# Designing a nanobody against an Hsp90 activator homologue domain

A tryptophan on a strand, with methionines, aromatic rings and acidic side chains for company, marks our site. The target is an Actinomycetes protein containing an Activator of Hsp90 ATPase homologue 1/2-like C-terminal domain, and the binder is a nanobody. All structures and binding outcomes here are computed, with nothing measured at the bench.

Target sequence: MTTTPSGFFQRRAEGPAVSFQRTFRAPAADVWDAITESDRLARWIGYWTGDPADGHVQFTMNAEGDENMTPARYDIRRCEPPTVLQVHTTDDFGTWDLIAELTEVEGVTTLTLSQIIDDVATIENTGPGWEYYLDRLVAAATGADPELIDFDDYYPAQQAYYLGIQQEVVDAG

Starting nanobody: QVQLVETGGGLVQPGGSLRLSCTASGFDVKYKTMTWYRQAPGKQRELVAVISAFFNRRNYTDSVRGRFTISRDNTKNMVYLQMNSLKPEDTAVYYCNVKKYDSWGQGTQVTVSS

The two are predicted to dock like this:
């Protein structure tokens, strides 16, 4: 199994970020549905309940044997269909700021997912984690089985790469 | 072979503290969702704390939030439960669990009594 890490450091107006890209031969609206409709999202990372018009949803991850995790409140900071979604949550140990951006050129949509970095020490773990979950998204979107993607193929195999990204963020600091 | 061994239990007065340890072998704790459960006499086993595999997210049952902290030391391949401000209702056998292999340790007894 070849897993090739591709996350990169990016300075953003929102702060330093680690960003990840995937491409889809599909309209931006279709990719948007795969990352925003609860039943579609559930195919690769988790599902949400509640009413987005309230400015937040309750999110439950479903891929890690996560029946023991309680739902997390995710605040919707930006929602500009079909191109920009920004969500935010805080748990007991950190802040999670995520920005999903879609651009479509000639029938190919590029998703850029950016995590704004609050604690550089998390990059070693979250880098391979997003590679894993984004590969599950691609599998769900292309008719492959996301459950055949194994967590153990990403770590420690990608550790050195993401320690390098961590150092880039520190050096920029 | 996957094994989990809990240590650090004991008798403590209300308001006191204990740190439980879970030593793992046969897998790396860094890459797995790890959970502490407890079981009081005559009750069902209940979730206490969880730390997720690669996003390192932590969650707690409401009755321990703010008092207990789950953590891990990947160098020693161990998971900890720091228990502060202990109450008599925290009395239970505490178990460490790794979800991927559905594997449990033998448990360690915590007794909070004046």
């Amino acid at each position: 199994m070849t897993t090739t890490p591709s996350g990169f450091f990016q300075r953003r107006a929102e702060g330093p970020a680690v960003s990840f890209q995937r491409t889809f031969r599909a309209p931006a609206a279709d990719v948007w549905d795969a990352i925003t409709e609860s039943d579609r999202l559930a195919r690769w990372i988790g599902y949400w309940t509640g009413d987005p018009a309230d400015g937040h949803v309750q999110f439950t991850m479903n891929a890690e044997g996560d029946e023991n995790m309680t739902p997390a409140r995710y605040d919707i900071r930006r929602c500009e269909p079909p191109t920009v979604l920004q969500v935010h949550t805080t748990d007991d140990f950190g802040t999670w700021d995520l920005i999903a951006e879609l651009t479509e050129v000639e029938g190919v949509t590029t998703l850029t997912l950016s995590q704004i970095i609050d604690d550089v020490a998390t990059i070693e773990n979250t880098g391979p984690g997003w590679e894993y979950y984004l590969d599950r998204l691609v599998a769900a979107a292309t008719g492959a089985d996301p459950e055949l993607i194994d967590f153990d193929d990403y770590y420690p195999a990608q550790q050195a790469y993401y320690l390098g990204i961590q150092q880039e963020v520190v050096d920029a600091g | 072979q996957v094994q989990l061994v809990e240590t650090g239990g004991g008798l403590v007065q209300p308001g006191g503290s204990l740190r439980l340890s879970c030593t793992a072998s046969g897998f790396d704790v860094k890459y797995k969702t790890m959970t502490w459960y407890r079981q009081a006499p005559g009750k069902q086993r209940e979730l206490v704390a969880v730390i997720s595999a690669f996003f390192n997210r932590r969650n707690y049952t409401d009755s321990v939030r703010g008092r207990f902290t789950i953590s891990r030391d990947n160098t020693k391949n161990m998971v900890y439960l720091q228990m502060n401000s202990l109450k008599p209702e925290d009395t239970a056998v505490y178990y460490c669990n790794v979800k991927k292999y559905d594997s449990w340790g033998q448990g360690t007894q915590v007794t909070v009594s004046s």

Numbering runs sequentially along each chain, without an antibody scheme. Each candidate makes one change to the baseline, the best design so far.

## Arginine 58 to asparagine

True or false: changing arginine 58 to asparagine in CDR2 weakens binding.

Prediction: False; it binds more tightly, and becomes the baseline. Both side chains rest against target Phe93, so the gain may lie elsewhere. Binder Ser52 and the backbone of Ala53 now hydrogen-bond to target Glu64 and Asn125 respectively, and binder Leu47 reaches target Met69, though binder Lys30 stops packing on target Tyr155.

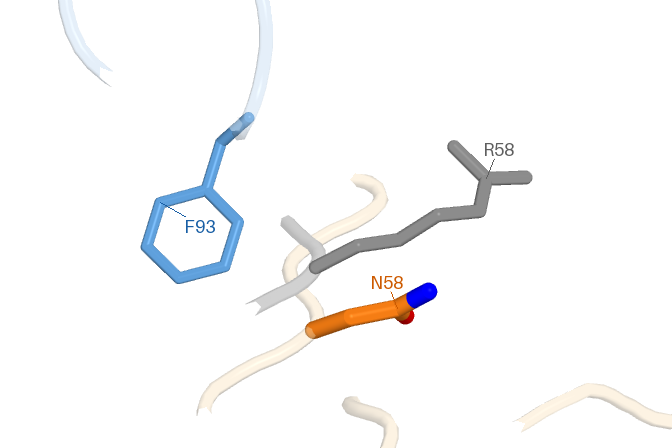
Arginine 58 to asparagine beside target Phe93, with the old side chain gray, the new one orange and target residues blue. Throughout, dashed lines are the polar contacts of just the one model drawn; the text goes by what most predictions agree on, which may be fewer bonds.

## Threonine 35 to serine

After changing threonine 35 to serine in CDR1, how does binding compare with the baseline?

Prediction: It is comparable. Neither residue touches the target steadily, so the lost methyl group probably matters little. Threonine stays.

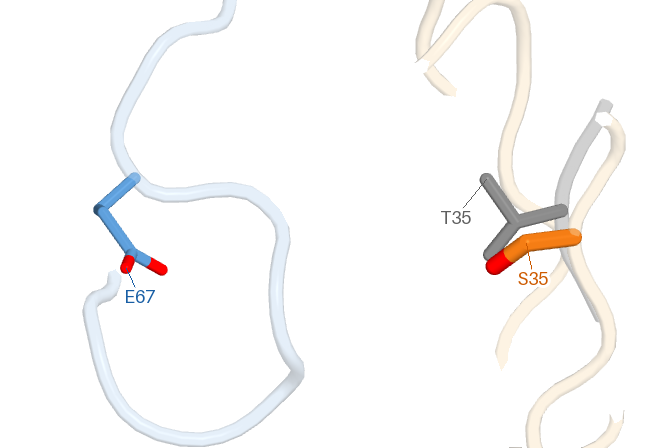
Threonine 35 to serine, with target Glu67.

## Threonine 33 to tyrosine

Is binding preserved, improved or reduced by changing threonine 33 to tyrosine in CDR1?

Prediction: Greatly reduced. Threonine hydrogen-bonds to target Glu64, whereas the tyrosine candidate has no reliable docking arrangement. Its ring may be too bulky here.

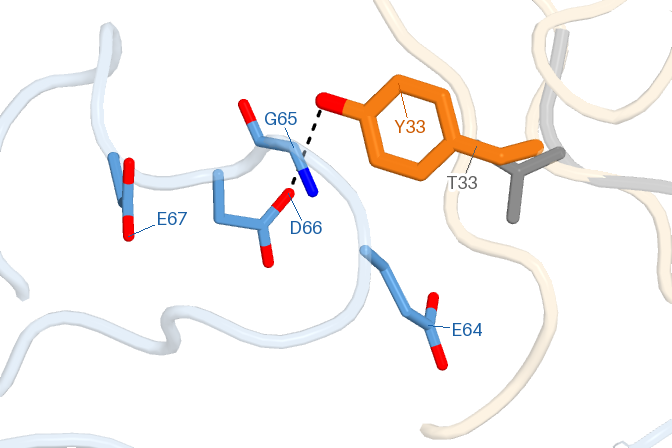
Threonine 33 to tyrosine, with target Glu64, Gly65, Asp66 and Glu67.

## Phenylalanine 55 to glycine

Up, down or flat: where does changing phenylalanine 55 to glycine in CDR2 send binding?

Prediction: Up, and this is the new baseline. The old ring fills a largely hydrophobic pocket of target Met61, Trp96, Thr126, Gly129, Trp130 and Tyr133. Glycine offers only a backbone hydrogen bond to target Asn125, but binder Phe54 takes over Met61, Trp96 and Thr126, leaving target Tyr132 and Phe151. Binder Thr33 also loses its hydrogen bond. One well-seated ring seems to serve better than two competing ones.

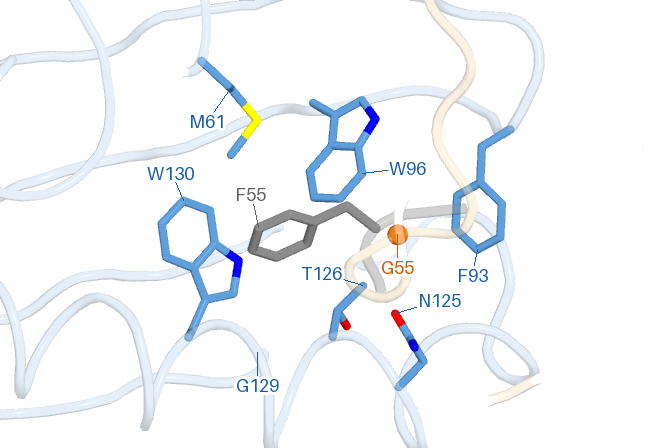
Phenylalanine 55 to glycine, with target Met61, Trp96, Asn125 and Trp130.

## Asparagine 58 to arginine

True or false: changing asparagine 58 to arginine on this glycine-bearing loop weakens binding.

Prediction: True, by a wide margin. Asparagine only grazes target Asp92, while arginine hydrogen-bonds to target Asn125 and Tyr155 with the nanobody docked differently. New bonds need not mean a better interface, and asparagine stays.

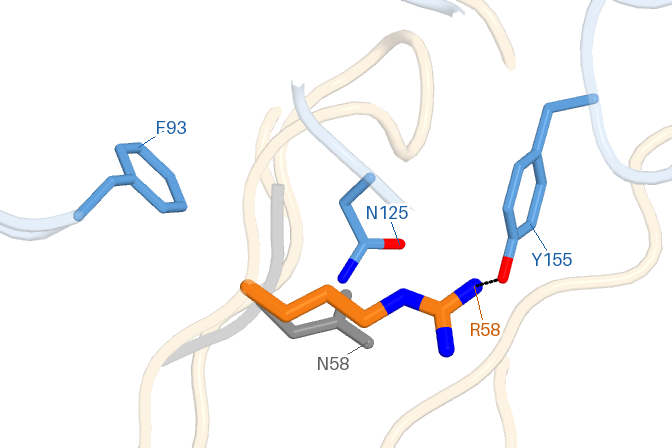
Asparagine 58 to arginine, with target Phe93, Asn125 and Tyr155.

## Tyrosine 31 to phenylalanine

How does the binder fare against the baseline after changing tyrosine 31 to phenylalanine in CDR1?

Prediction: It binds far worse, with no dependable placement. Tyrosine lies against target Tyr155 and Pro156. Phenylalanine keeps the ring, so that packing does not explain why removing a hydroxyl costs so much.

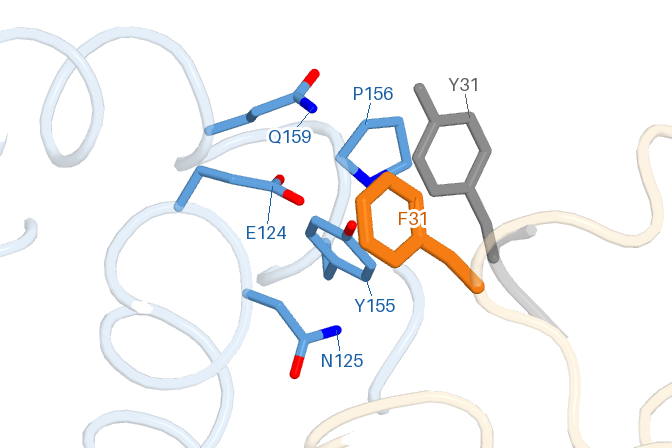
Tyrosine 31 to phenylalanine, with target Tyr155, Pro156 and Gln159.

## Lysine 30 to tyrosine

Does changing lysine 30 to tyrosine in CDR1 preserve, improve or reduce binding?

Prediction: It reduces binding sharply, leaving the docking uncertain. Lysine forms a salt bridge with target Glu124. An uncharged ring cannot replace that pairing, which plausibly explains the loss.

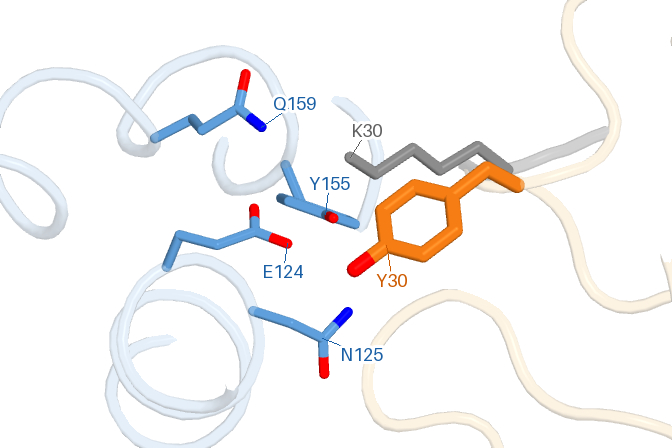
Lysine 30 to tyrosine, with target Glu124, Asn125 and Tyr155.

## Phenylalanine 54 to valine

Does binding go up, go down or stay flat on changing phenylalanine 54 to valine in CDR2?

Prediction: Flat, so phenylalanine stays. The ring occupies the pocket around target Trp96 and Trp130, while valine touches target Glu64, Tyr132 and Phe151 in a different binding arrangement. The tie therefore does not show that valine can fill the pocket.

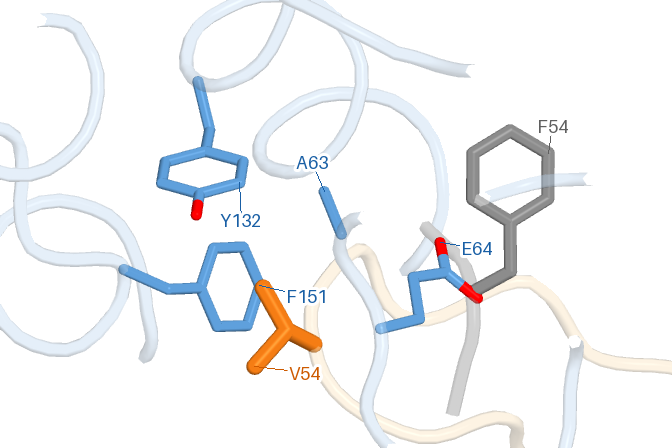
Phenylalanine 54 to valine, with target Glu64, Tyr132 and Phe151.

## Glycine 55 to leucine

True or false: changing glycine 55 to leucine gives a weaker binder than the baseline.

Prediction: True. Leucine trades glycine's backbone bond to target Asn125 for a place in the pocket. Binder Phe54 loses target Met61 and Trp96 and returns to Tyr132 and Phe151, suggesting that leucine displaces a better occupant. Glycine stays.

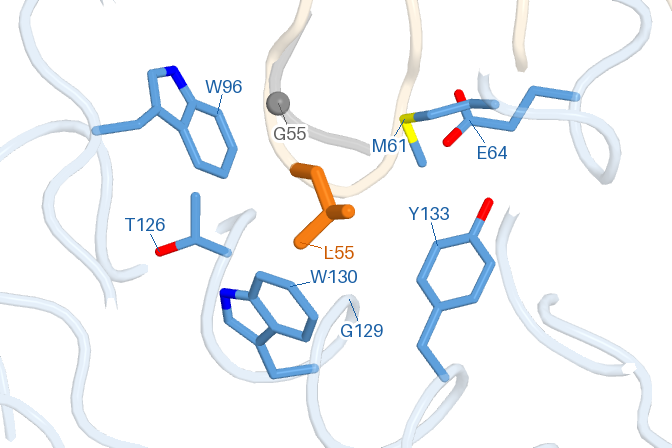
Glycine 55 to leucine, with target Met61, Trp96, Trp130 and Tyr133.

## Threonine 33 to tyrosine, alongside Gly55

With Gly55 in the binder, how does changing threonine 33 to tyrosine compare with the baseline?

Prediction: It binds much worse. Threonine now only brushes target Glu64, and tyrosine meets target Met69 and Phe93 in another docking arrangement. This points to bulk as the problem, more than a lost hydrogen bond.

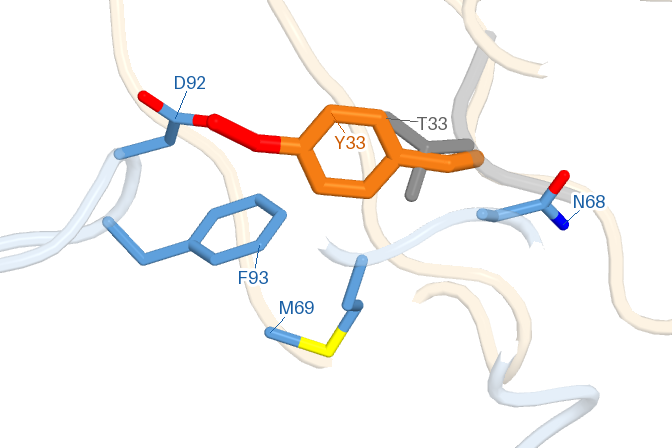
Threonine 33 to tyrosine, with target Met69, Asp92 and Phe93.

## Serine 52 to histidine

Is binding preserved, improved or reduced after changing serine 52 to histidine in CDR2?

Prediction: Improved, and histidine joins the baseline. Serine merely touches target Glu64, whereas histidine packs against and hydrogen-bonds to both Glu64 and Asp66. Its longer reach and two ring nitrogens seem to suit this acidic pair. Binder Tyr31 and Asn59 also gain hydrogen bonds to target Gln159 and Asp66 respectively, and binder Phe54 regains target Phe151.

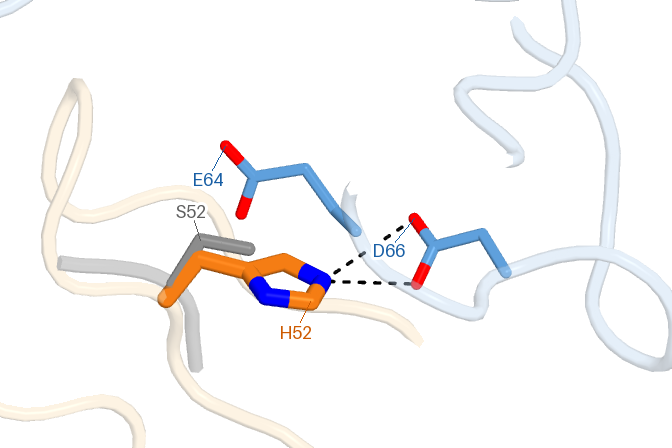
Serine 52 to histidine, with target Glu64 and Asp66.

## Phenylalanine 54 to isoleucine

Up, down or flat: what does changing phenylalanine 54 to isoleucine do to binding?

Prediction: Far down, with no trustworthy docking. The ring spans the pocket from target Met61 and Trp96 to Tyr133 and Phe151. Isoleucine is hydrophobic too, but probably too short and branched to copy that fit.

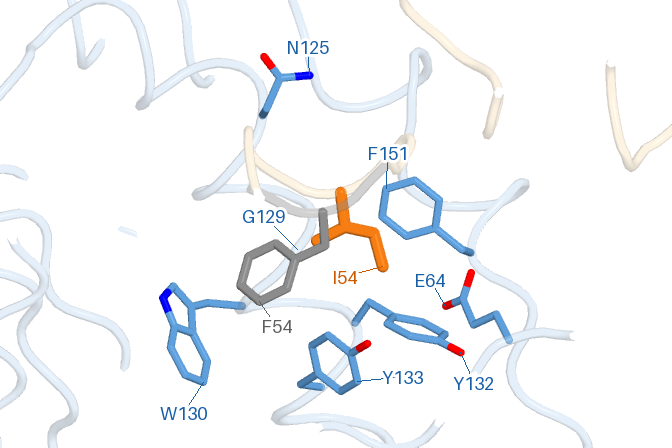
Phenylalanine 54 to isoleucine, with target Trp130, Tyr133 and Phe151.

## Glycine 55 to phenylalanine

True or false: changing glycine 55 to phenylalanine, with His52 in the binder, weakens binding.

Prediction: True, and greatly. The ring re-enters the pocket and glycine's backbone bond to target Asn125 goes, though binder Asn56 gains a bond there. Binder Phe54 loses target Trp96 and Thr126, and binder His52 loses its bond to target Glu64. As with leucine, the two neighbours appear to compete.

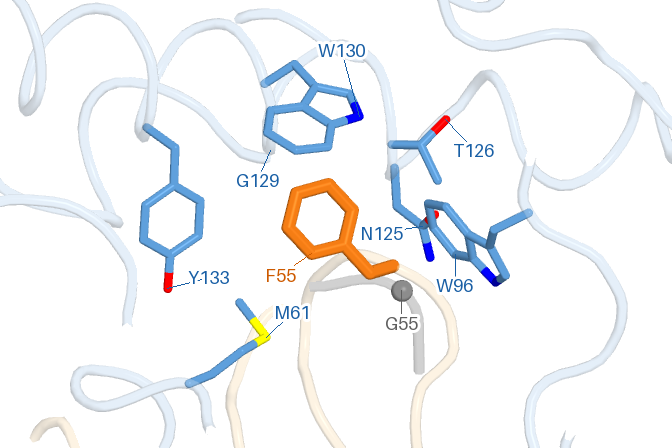
Glycine 55 to phenylalanine, with target Met61, Trp96, Asn125 and Trp130.

## Asparagine 58 to arginine, alongside His52

With His52 in the binder, how does binding compare after changing asparagine 58 to arginine?

Prediction: It is about equal, so asparagine stays. Asparagine lies against target Phe93, while arginine just skims target Asp92, and binder His52 stops packing on target Asp66. The contacts do not explain why arginine is tolerated now, but its cost seems to depend on the rest of the loop.

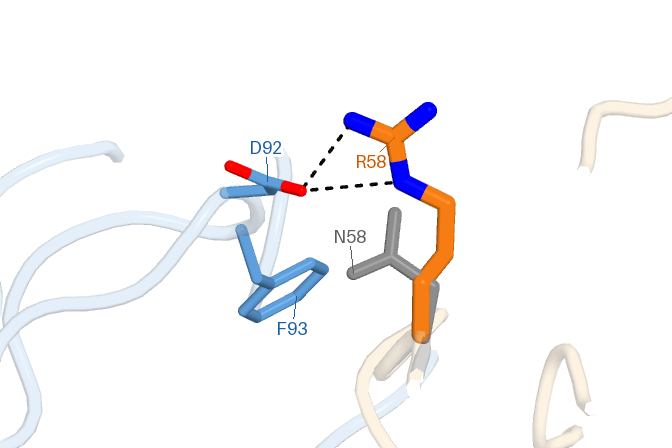
Asparagine 58 to arginine, with target Asp92 and Phe93.

## Phenylalanine 54 to valine, alongside His52

Is binding preserved, improved or reduced by changing phenylalanine 54 to valine on this baseline?

Prediction: Heavily reduced. Valine keeps target Gly129, Tyr133 and Phe151 but misses Met61, Thr126 and both tryptophans. Binder Arg57 loses its salt bridge to target Asp66, and new contacts with target Glu64 do not appear to compensate. The earlier tie came with a different docking; in this one, valine seems too small.

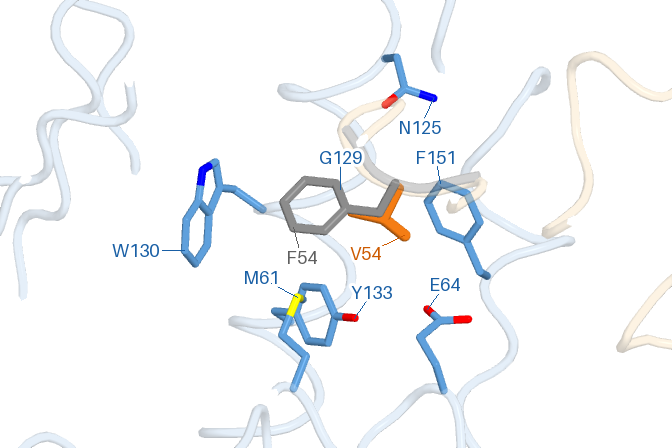
Phenylalanine 54 to valine, with target Gly129, Trp130, Tyr133 and Phe151.

## Asparagine 59 to arginine

Up, down or flat: how does changing asparagine 59 to arginine in CDR2 affect binding?

Prediction: Steeply down, with no convincing placement. Asparagine hydrogen-bonds to target Asp66 and the Thr70 backbone while resting on Met69. A positive charge might seem apt near these acids, but arginine is probably too long to reproduce the compact amide's bonds.

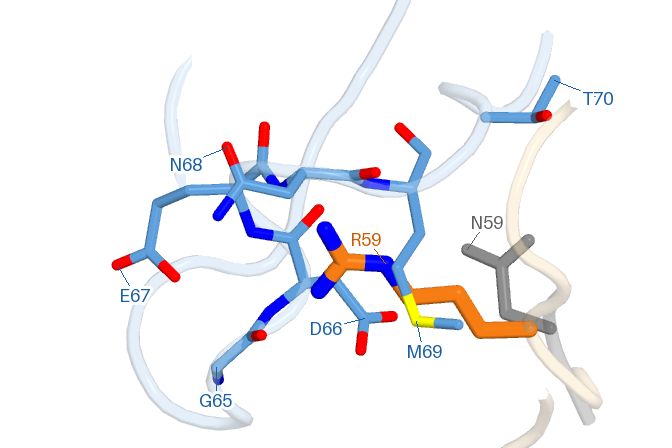
Asparagine 59 to arginine, with target Asp66, Met69 and Thr70.

## Phenylalanine 54 to tyrosine

True or false: changing phenylalanine 54 to tyrosine makes the binder hold less tightly.

Prediction: True, far less tightly, and its docking is uncertain. Phenylalanine sits among the target's Met61, Trp96, Trp130 and Tyr133, where an added hydroxyl may lack room or a hydrogen-bond partner.

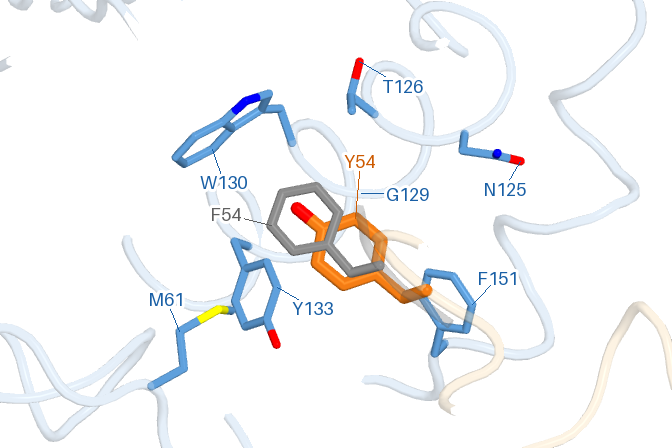
Phenylalanine 54 to tyrosine, with target Met61, Trp130, Tyr133 and Phe151.

## Phenylalanine 54 to alanine

How does binding compare with the baseline after changing phenylalanine 54 to alanine?

Prediction: It is far worse, and no reliable complex emerges. A methyl group would presumably leave most of the ring's pocket empty. Phenylalanine stays.

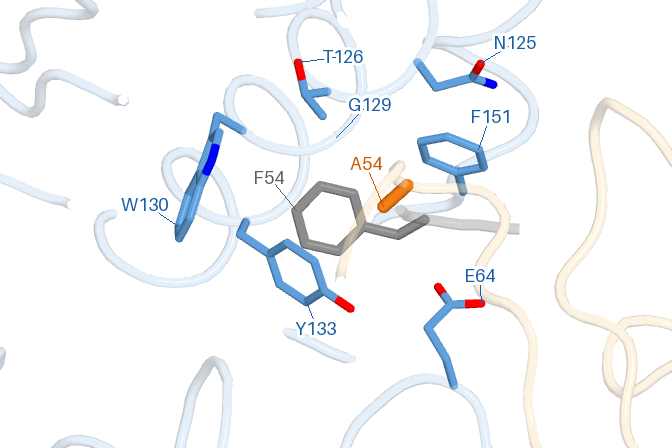
Phenylalanine 54 to alanine, with target Thr126, Trp130, Tyr133 and Phe151.

## What this target wants

The best design carries three CDR2 changes: arginine 58 to asparagine, phenylalanine 55 to glycine and serine 52 to histidine. It is predicted to bind far better than the starting nanobody, through a confidently modelled interface.

Final nanobody: QVQLVETGGGLVQPGGSLRLSCTASGFDVKYKTMTWYRQAPGKQRELVAVIHAFGNRNNYTDSVRGRFTISRDNTKNMVYLQMNSLKPEDTAVYYCNVKKYDSWGQGTQVTVSS

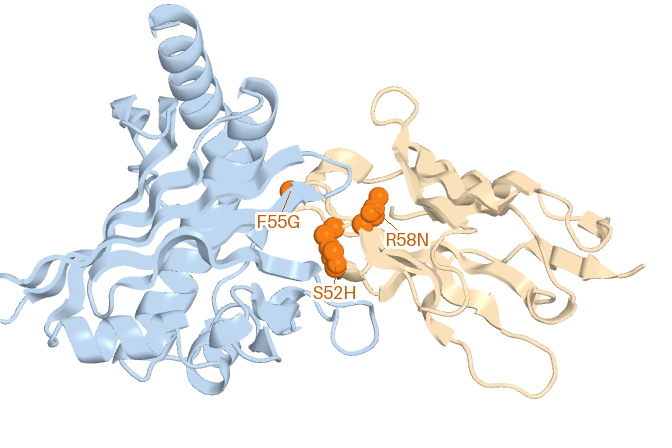
The final complex, with the target pale blue, the binder pale orange and side chains that differ from the start as orange spheres.

The predictions favor a single phenylalanine, at binder position 54, in the pocket around target Trp96 and Trp130. Beside it they favor glycine at 55, which leaves the ring room and bonds to target Asn125 through its backbone. Against the target's acidic Glu64 and Asp66 they favor His52, with Asn59 linking Asp66 to Thr70. Asparagine at binder position 58 matches or beats arginine in every comparison.

Around this core, they favor keeping binder Lys30 opposite target Glu124, and binder Tyr31 against target Tyr155, Pro156 and Gln159. Binder Lys32, Arg57 and Lys100 also form modelled salt bridges, though no candidate tests them.

In this binding arrangement, the predictions argue against smaller or hydroxyl-bearing replacements at binder position 54, bulky hydrophobic residues at 55, tyrosine at 30 or 33, phenylalanine at 31 and arginine at 59.